Designing a minibinder against ribosomal protein eL38

The target is large ribosomal subunit protein eL38 from the TACK group.

Target sequence: MPVELKSFDEFVKVVERAVECRVKRGKDVVKIKARTKRYLYTLKVPPEKEAEVLEQVKAKCKNLVEL

Starting minibinder: GGGNLPPLTDAQKRAINALKRRVYRELRDLPRDEVLREVTRRALAFARRNYPNADPDEAFWYIVDRADDDVDELKARQ

Predicted structure:
Amino acid sequence: MPVELKSFDEFVKVVERAVECRVKRGKDVVKIKARTKRYLYTLKVPPEKEAEVLEQVKAKCKNLVEL
Amino acid sequence: GGGNLPPLTDAQKRAINALKRRVYRELRDLPRDEVLREVTRRALAFARRNYPNADPDEAFWYIVDRADDDVDELKARQ
Repeated sequence: MPVELKSFDEFVKVVERAVECRVKRGKDVVKIKARTKRYLYTLKVPPEKEAEVLEQVKAKCKNLVEL
Repeated sequence: GGGNLPPLTDAQKRAINALKRRVYRELRDLPRDEVLREVTRRALAFARRNYPNADPDEAFWYIVDRADDDVDELKARQ
């Protein structure tokens, strides 16, 4: 099931228990996805914040797939 | 993954997208978050029932990854 999270702190907690994460880059927004067994959590990030956010996601997510 | 099952074909993807559009039209008077969950739930159930030989993880990603954009796009077409 899809869930959008607006809080970075809440999203990072999901990333720690996620089985897979993905990065999807659009023109004006970067979507970072964290999959658990039944849910796909999305955090929308402005492109200028991507590097900072992705650094933390890479450190915590067990399986990060880009593009 | 998934026991080496193939990903969804383009025809299967088109069928799933057509289902999403039909369900959206049916449920359009419900709040957006309810429509989003129900369209996604029905699309996942449809794929599991009709395409049991497709990779279930790839089907999950295809159906769920764009769910918010799909509902917004479908609402914009009304």

All structures and effects on binding described here come from computational prediction, and none has been measured.

The first variant applies V64D to the starting design, which is the template until something improves on it. Binder Val64, in helix 3, rests against target Pro2 and Leu40. The edit is computed to be unfavorable. No reliable bound arrangement emerges, probably because a carboxylate is costly to strip of water and press against two nonpolar side chains. Val64 stays.

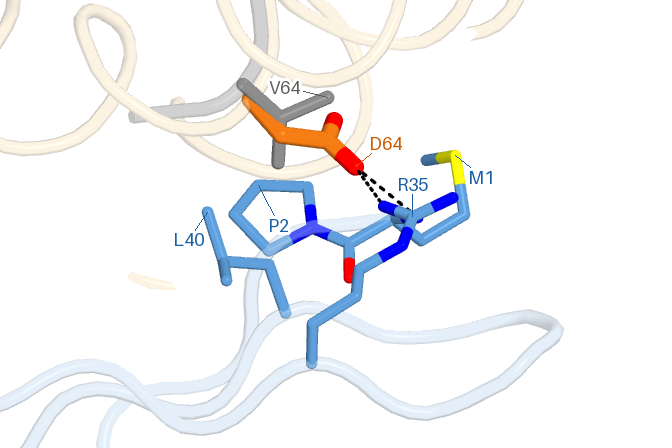
V64D beside target Met1, Pro2, Arg35 and Leu40, with the old side chain in gray, the new one in orange and target residues in blue. Here and below, any dashes link polar atoms that lie close in one sampled model; some don't hold up in repeat predictions, and the text doesn't count them.

D69K reverses the charge of binder Asp69, a helix 3 residue that forms a salt bridge with target Lys31. Predicted binding is much weaker, and the binder can no longer be placed with confidence. The likely cause is that an attractive pair has become two lysines facing each other. The template keeps Asp69.

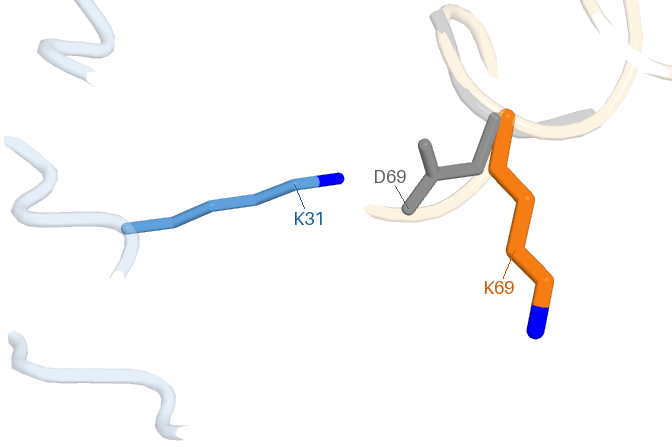
D69K near target Lys31, with the variant superimposed on the earlier design's pose.

F60W enlarges binder Phe60, whose ring extends from helix 3 to target Arg35, Arg38, Tyr39 and Leu40. The modelled interface is about as good as before. Trp60 keeps these partners except Arg38, and small gains elsewhere come with losses, including the salt bridge from binder Glu58 to target Arg22. The site seems to accept a larger aromatic without rewarding it, so Phe60 remains.

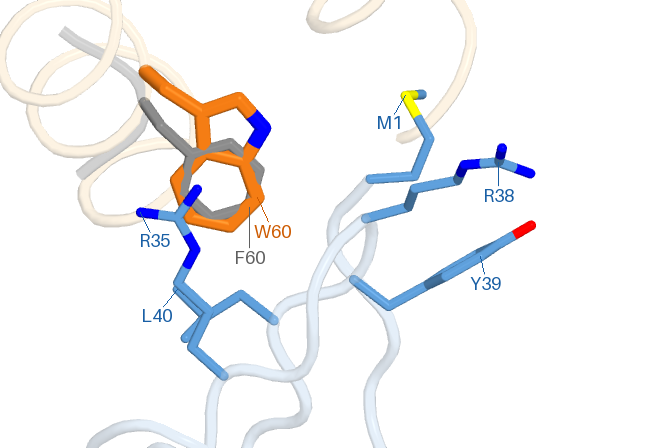
F60W among target Met1, Arg35, Arg38, Tyr39 and Leu40.

V39A trims binder Val39, a helix 2 residue with no persistent target contact. This variant is predicted to bind more tightly and becomes the template. Ala39 does not engage the target either, but neighboring binder Thr40 now lies against target Met1, while the bridge from binder Glu58 to target Arg22 disappears. A smaller side chain may let helix 2 settle differently against the target's N-terminus.

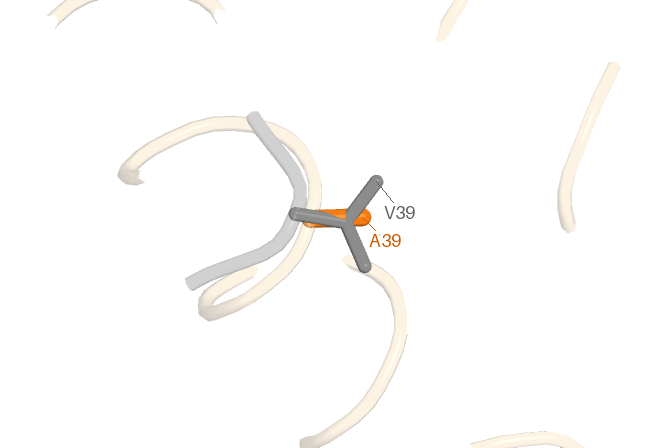
V39A on the binder, with no target residue close enough to show.

E58D shortens binder Glu58 in helix 3, which has no regular partner on the target in this template. The modelled interface improves, and the edit is carried forward with V39A. Asp58 also makes no lasting contact, and binder Asp57 loses a backbone hydrogen bond to target Arg35, so the contacts do not explain the gain.

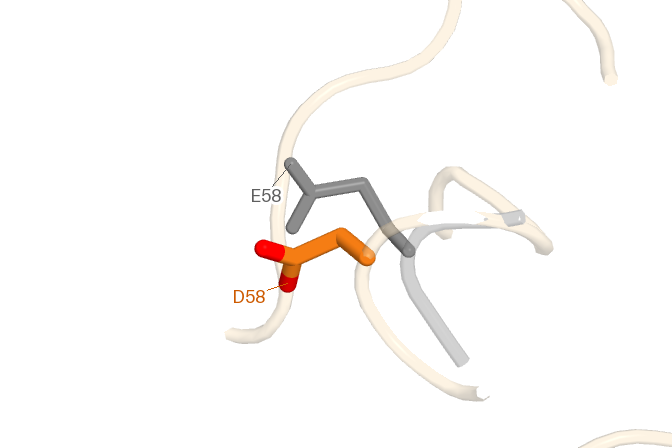
E58D on the binder, with no target residue in range.

L30K puts a charge in place of binder Leu30, a loop residue that does not consistently touch the target. The edit is expected to reduce affinity sharply and is dropped. Lys30 stays off the target too, while binder Asp65 gains contact with target Leu40 and binder Asp72 pairs with target Lys31. Those additions do not account for the loss; perhaps the leucine supports the binder's own packing.

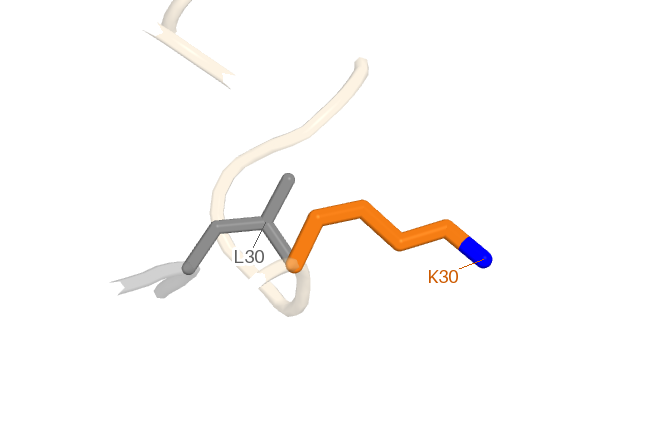
L30K on the binder, with no target residue near enough to draw.

L44V+F60E changes binder Leu44 in helix 2, which grazes target Met1, and binder Phe60, which sits against target Arg35, Arg38, Tyr39 and Leu40. The modelled interface deteriorates greatly, and neither edit is kept. Val44 has no stable contact, and Glu60 trades the ring's packing for a hydrogen bond to the backbone of target Met1. Binder Asp57 also loses its salt bridge to target Arg35. Removing the ring is the more obvious suspect, although this variant cannot separate the two edits.

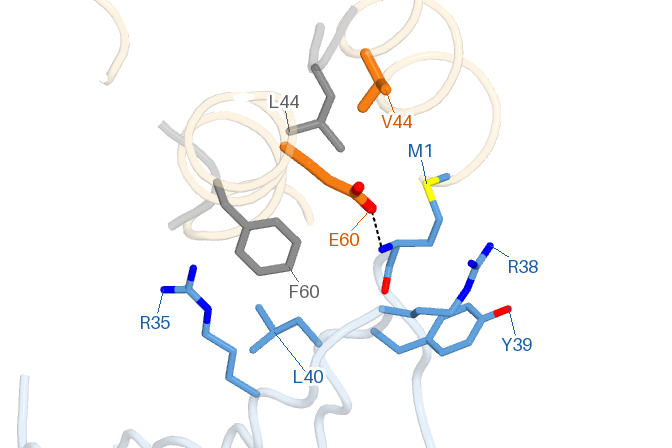
L44V+F60E with target Met1, Arg35, Arg38, Tyr39 and Leu40.

D69W places a bulky aromatic at binder Asp69, which now bridges target Lys24 and Lys31. The variant is predicted to bind far more weakly and has no well-defined docking position. Since both lysine and neutral tryptophan fare badly here, losing the acid is probably the shared problem. Asp69 is retained.

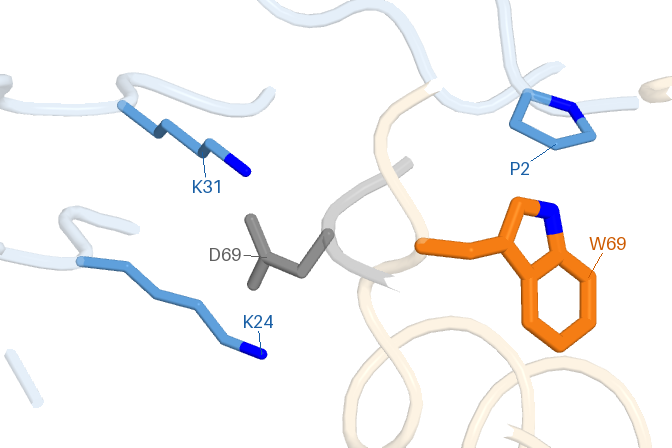
D69W with target Pro2, Lys24 and Lys31.

R32K exchanges one basic residue for another in helix 2, where binder Arg32 pairs with target Glu4 and lies near the like charge of target Lys44. Predicted binding is weaker, so Arg32 stays. Lys32 finds no steady partner, which suggests that the bridge depends on arginine's longer reach and broad guanidinium group as well as its charge.

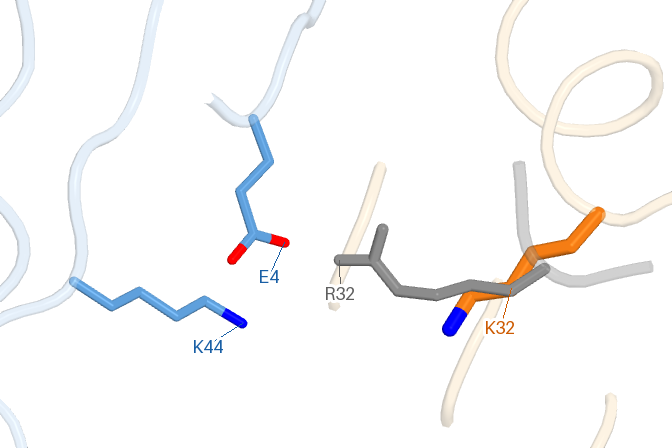
R32K near target Glu4 and Lys44.

L30K+L36V combines the edit at binder Leu30, off the interface, with a shortening of binder Leu36, which contacts target Pro2 from helix 2. Predicted binding is essentially unchanged, and the template stays as it is. Neither new residue holds a target contact, but in helix 3 binder Val64, Ala67 and Asp68 gain packing against target Met1, Pro2 and Lys31, respectively. L36V evidently offsets the large penalty of L30K alone, possibly by letting the helices shift. The cost of an edit can thus depend on its surroundings.

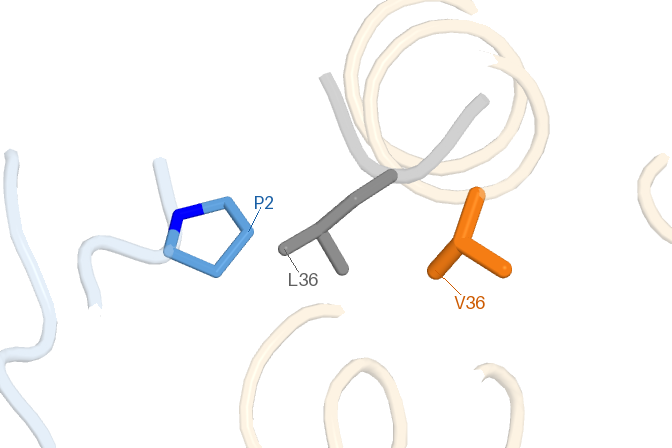
L36V beside target Pro2.

D68Q replaces the acid of binder Asp68 with a longer, neutral amide, at a helix 3 position that pairs with target Lys31 and Lys33. The change is computed to be unfavorable and is not adopted. Gln68 only brushes target Pro2, Val3, Glu4 and Thr42. Polarity alone appears to be a poor substitute for a negative charge beside these lysines.

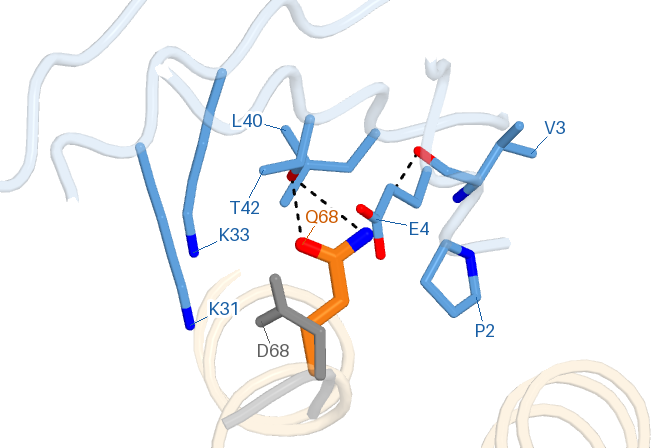
D68Q with target Pro2, Val3, Glu4, Lys31, Lys33, Leu40 and Thr42.

K20Q+V64A alters binder Lys20 in helix 1, which has no sustained target contact, and binder Val64, which lies on target Pro2 and Leu40. Predicted binding is much stronger, and both edits join the template. Gln20 remains off the interface, while Ala64 keeps both of the valine's partners. Binder Phe60 adds target Met1 and binder Trp61 packs against target Lys33, although binder Asp65 loses a backbone hydrogen bond to that lysine. Alanine, nonpolar unlike the earlier aspartate and smaller than valine, may let the nearby aromatics seat more closely. Removing a positive charge could also help against a lysine-rich target, and neither edit is tested alone.

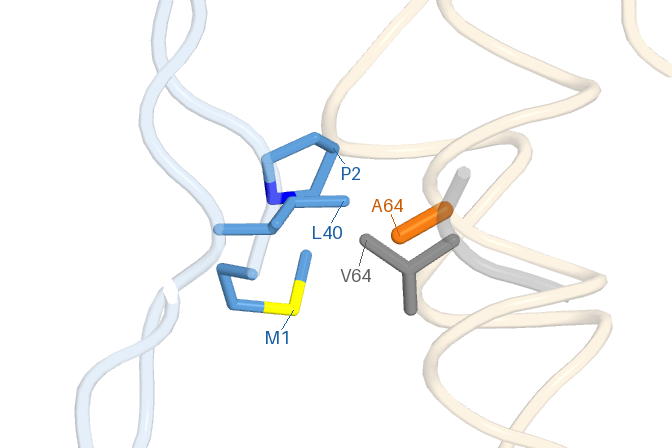
V64A with target Met1, Pro2 and Leu40.

F60D substitutes a small acid for binder Phe60, now in contact with target Met1, Arg35, Arg38, Tyr39 and Leu40. The modelled interface deteriorates severely. Asp60 does form a salt bridge with target Arg35, but an ion pair apparently cannot replace the broad surface that the ring covers. The template keeps Phe60.

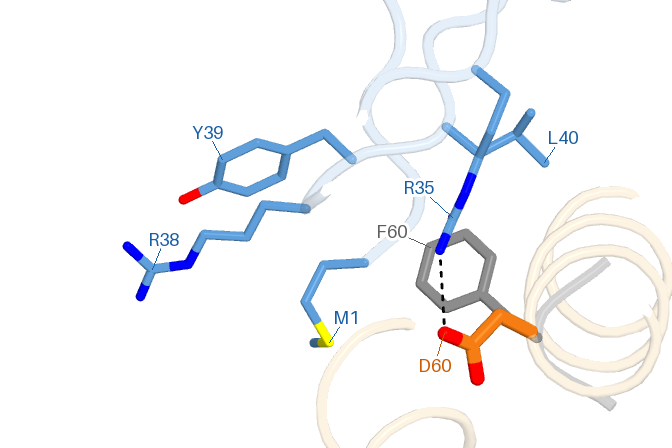
F60D among target Met1, Arg35, Arg38, Tyr39 and Leu40.

D68F makes the opposite exchange at binder Asp68, the partner of target Lys31 and Lys33. It is expected to reduce affinity greatly and is discarded. Phe68 lies against target Pro2, Val3, Glu4, Leu40 and Thr42, but the salt bridges are gone and binder Ala64 loses target Pro2. As with glutamine, the missing charge probably matters, and the ring may also crowd the existing packing.

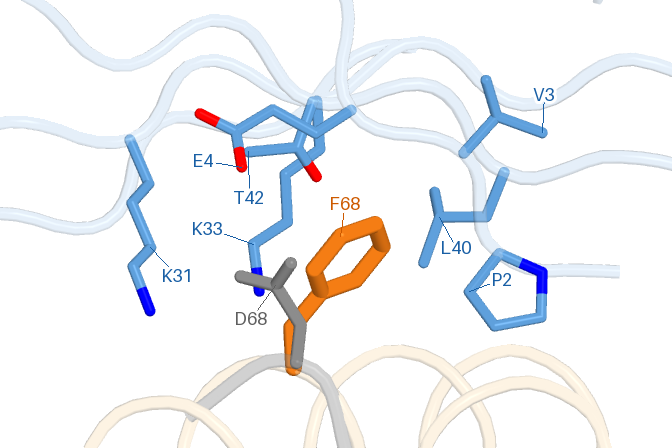
D68F with target Pro2, Val3, Glu4, Lys31, Lys33, Leu40 and Thr42.

D72E adds a methylene to binder Asp72, which in this template bridges from helix 3 to target Lys31 and Lys44. The variant is predicted to bind much more weakly, so Asp72 stays. Glu72 keeps both bridges, and the contacts offer no clear explanation. The longer, more flexible side chain might make the same pairs with poorer geometry.

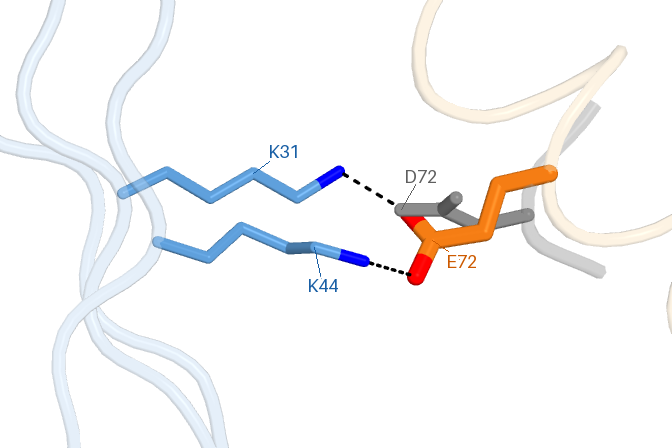
D72E near target Lys31 and Lys44.

F60Y adds a hydroxyl to binder Phe60 in its site among target Met1, Arg35, Arg38, Tyr39 and Leu40. The edit is computed to be unfavorable and is left out. Tyr60 hydrogen bonds to the backbone of target Met1, Arg38 and Leu40, and still packs against Met1, Arg35 and Tyr39. Those bonds may not repay the cost of dehydrating the hydroxyl and giving up packing on Arg38 and Leu40.

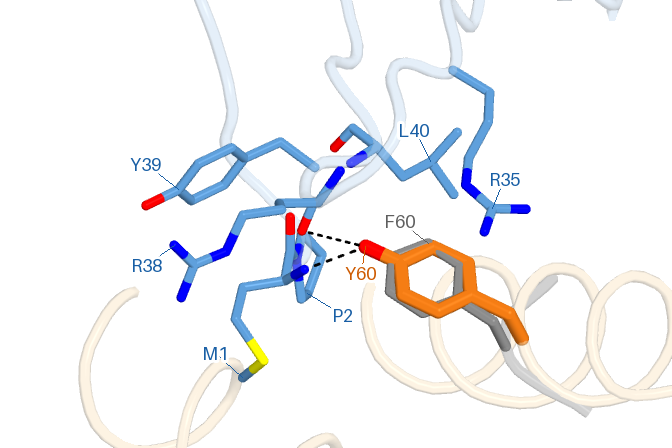
F60Y with target Met1, Pro2, Arg35, Arg38, Tyr39 and Leu40.

L44Y enlarges binder Leu44, which makes only glancing contact with target Met1. Predicted binding is weaker, and Leu44 is retained. Tyr44 gains no dependable contact, and binder Thr40 loses its hold on target Met1. The bulkier ring may disturb how helix 2 meets the target.

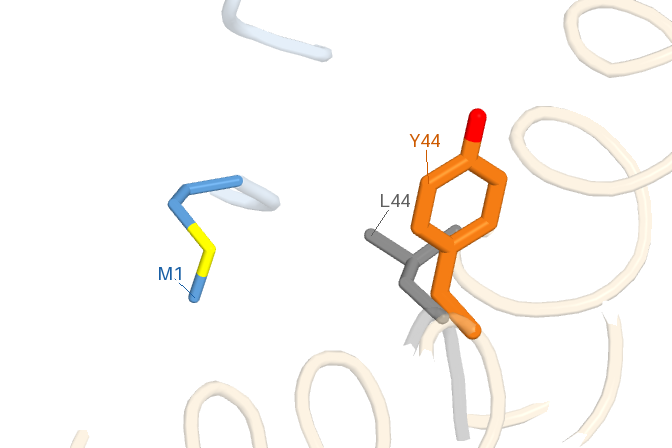
L44Y near target Met1.

The best design overall is K20Q+V39A+E58D+V64A, which has a confidently modelled interface and is predicted to bind far more tightly than the starting design.

Final sequence: GGGNLPPLTDAQKRAINALQRRVYRELRDLPRDEVLREATRRALAFARRNYPNADPDDAFWYIADRADDDVDELKARQ

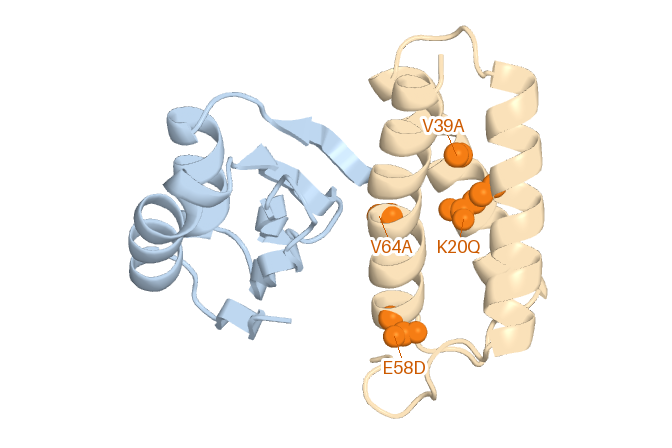
The final complex, with the target in pale blue, the binder in pale orange and side chains that differ from the start as orange spheres.

The predictions favor a binder that lays helix 3 across the target's strands, with aromatic packing next to a run of acids. Binder position 60 needs a large, mostly nonpolar ring for target Met1, Arg35, Arg38, Tyr39 and Leu40: phenylalanine and tryptophan do about equally well, tyrosine less well and aspartate far less well. Binder Trp61, never edited, covers target Glu20, Arg22, Lys33, Arg35 and Leu40. Position 64, over target Pro2 and Leu40, suits a small nonpolar residue, although alanine is only assessed together with Gln20.

Binder Asp65, Asp68, Asp69 and Asp72 meet the cluster of target Lys24, Lys31, Lys33 and Lys44, and binder Asp57 pairs with target Arg35. The predictions prefer aspartate to every replacement tried at 68, 69 and 72, even glutamate at 72. On helix 2 they prefer arginine to lysine at position 32, opposite target Glu4, while binder Leu36, Arg37 and Thr40 cover target Met1 and Pro2. Away from the main contacts, they favor binder Ala39 and Asp58 and disfavor Tyr44 or Lys30 on its own. Above all, the predictions argue against putting charge on the nonpolar patch or trading the lysine-facing aspartates for neutral, bulky or basic residues, even when the replacement makes new contacts.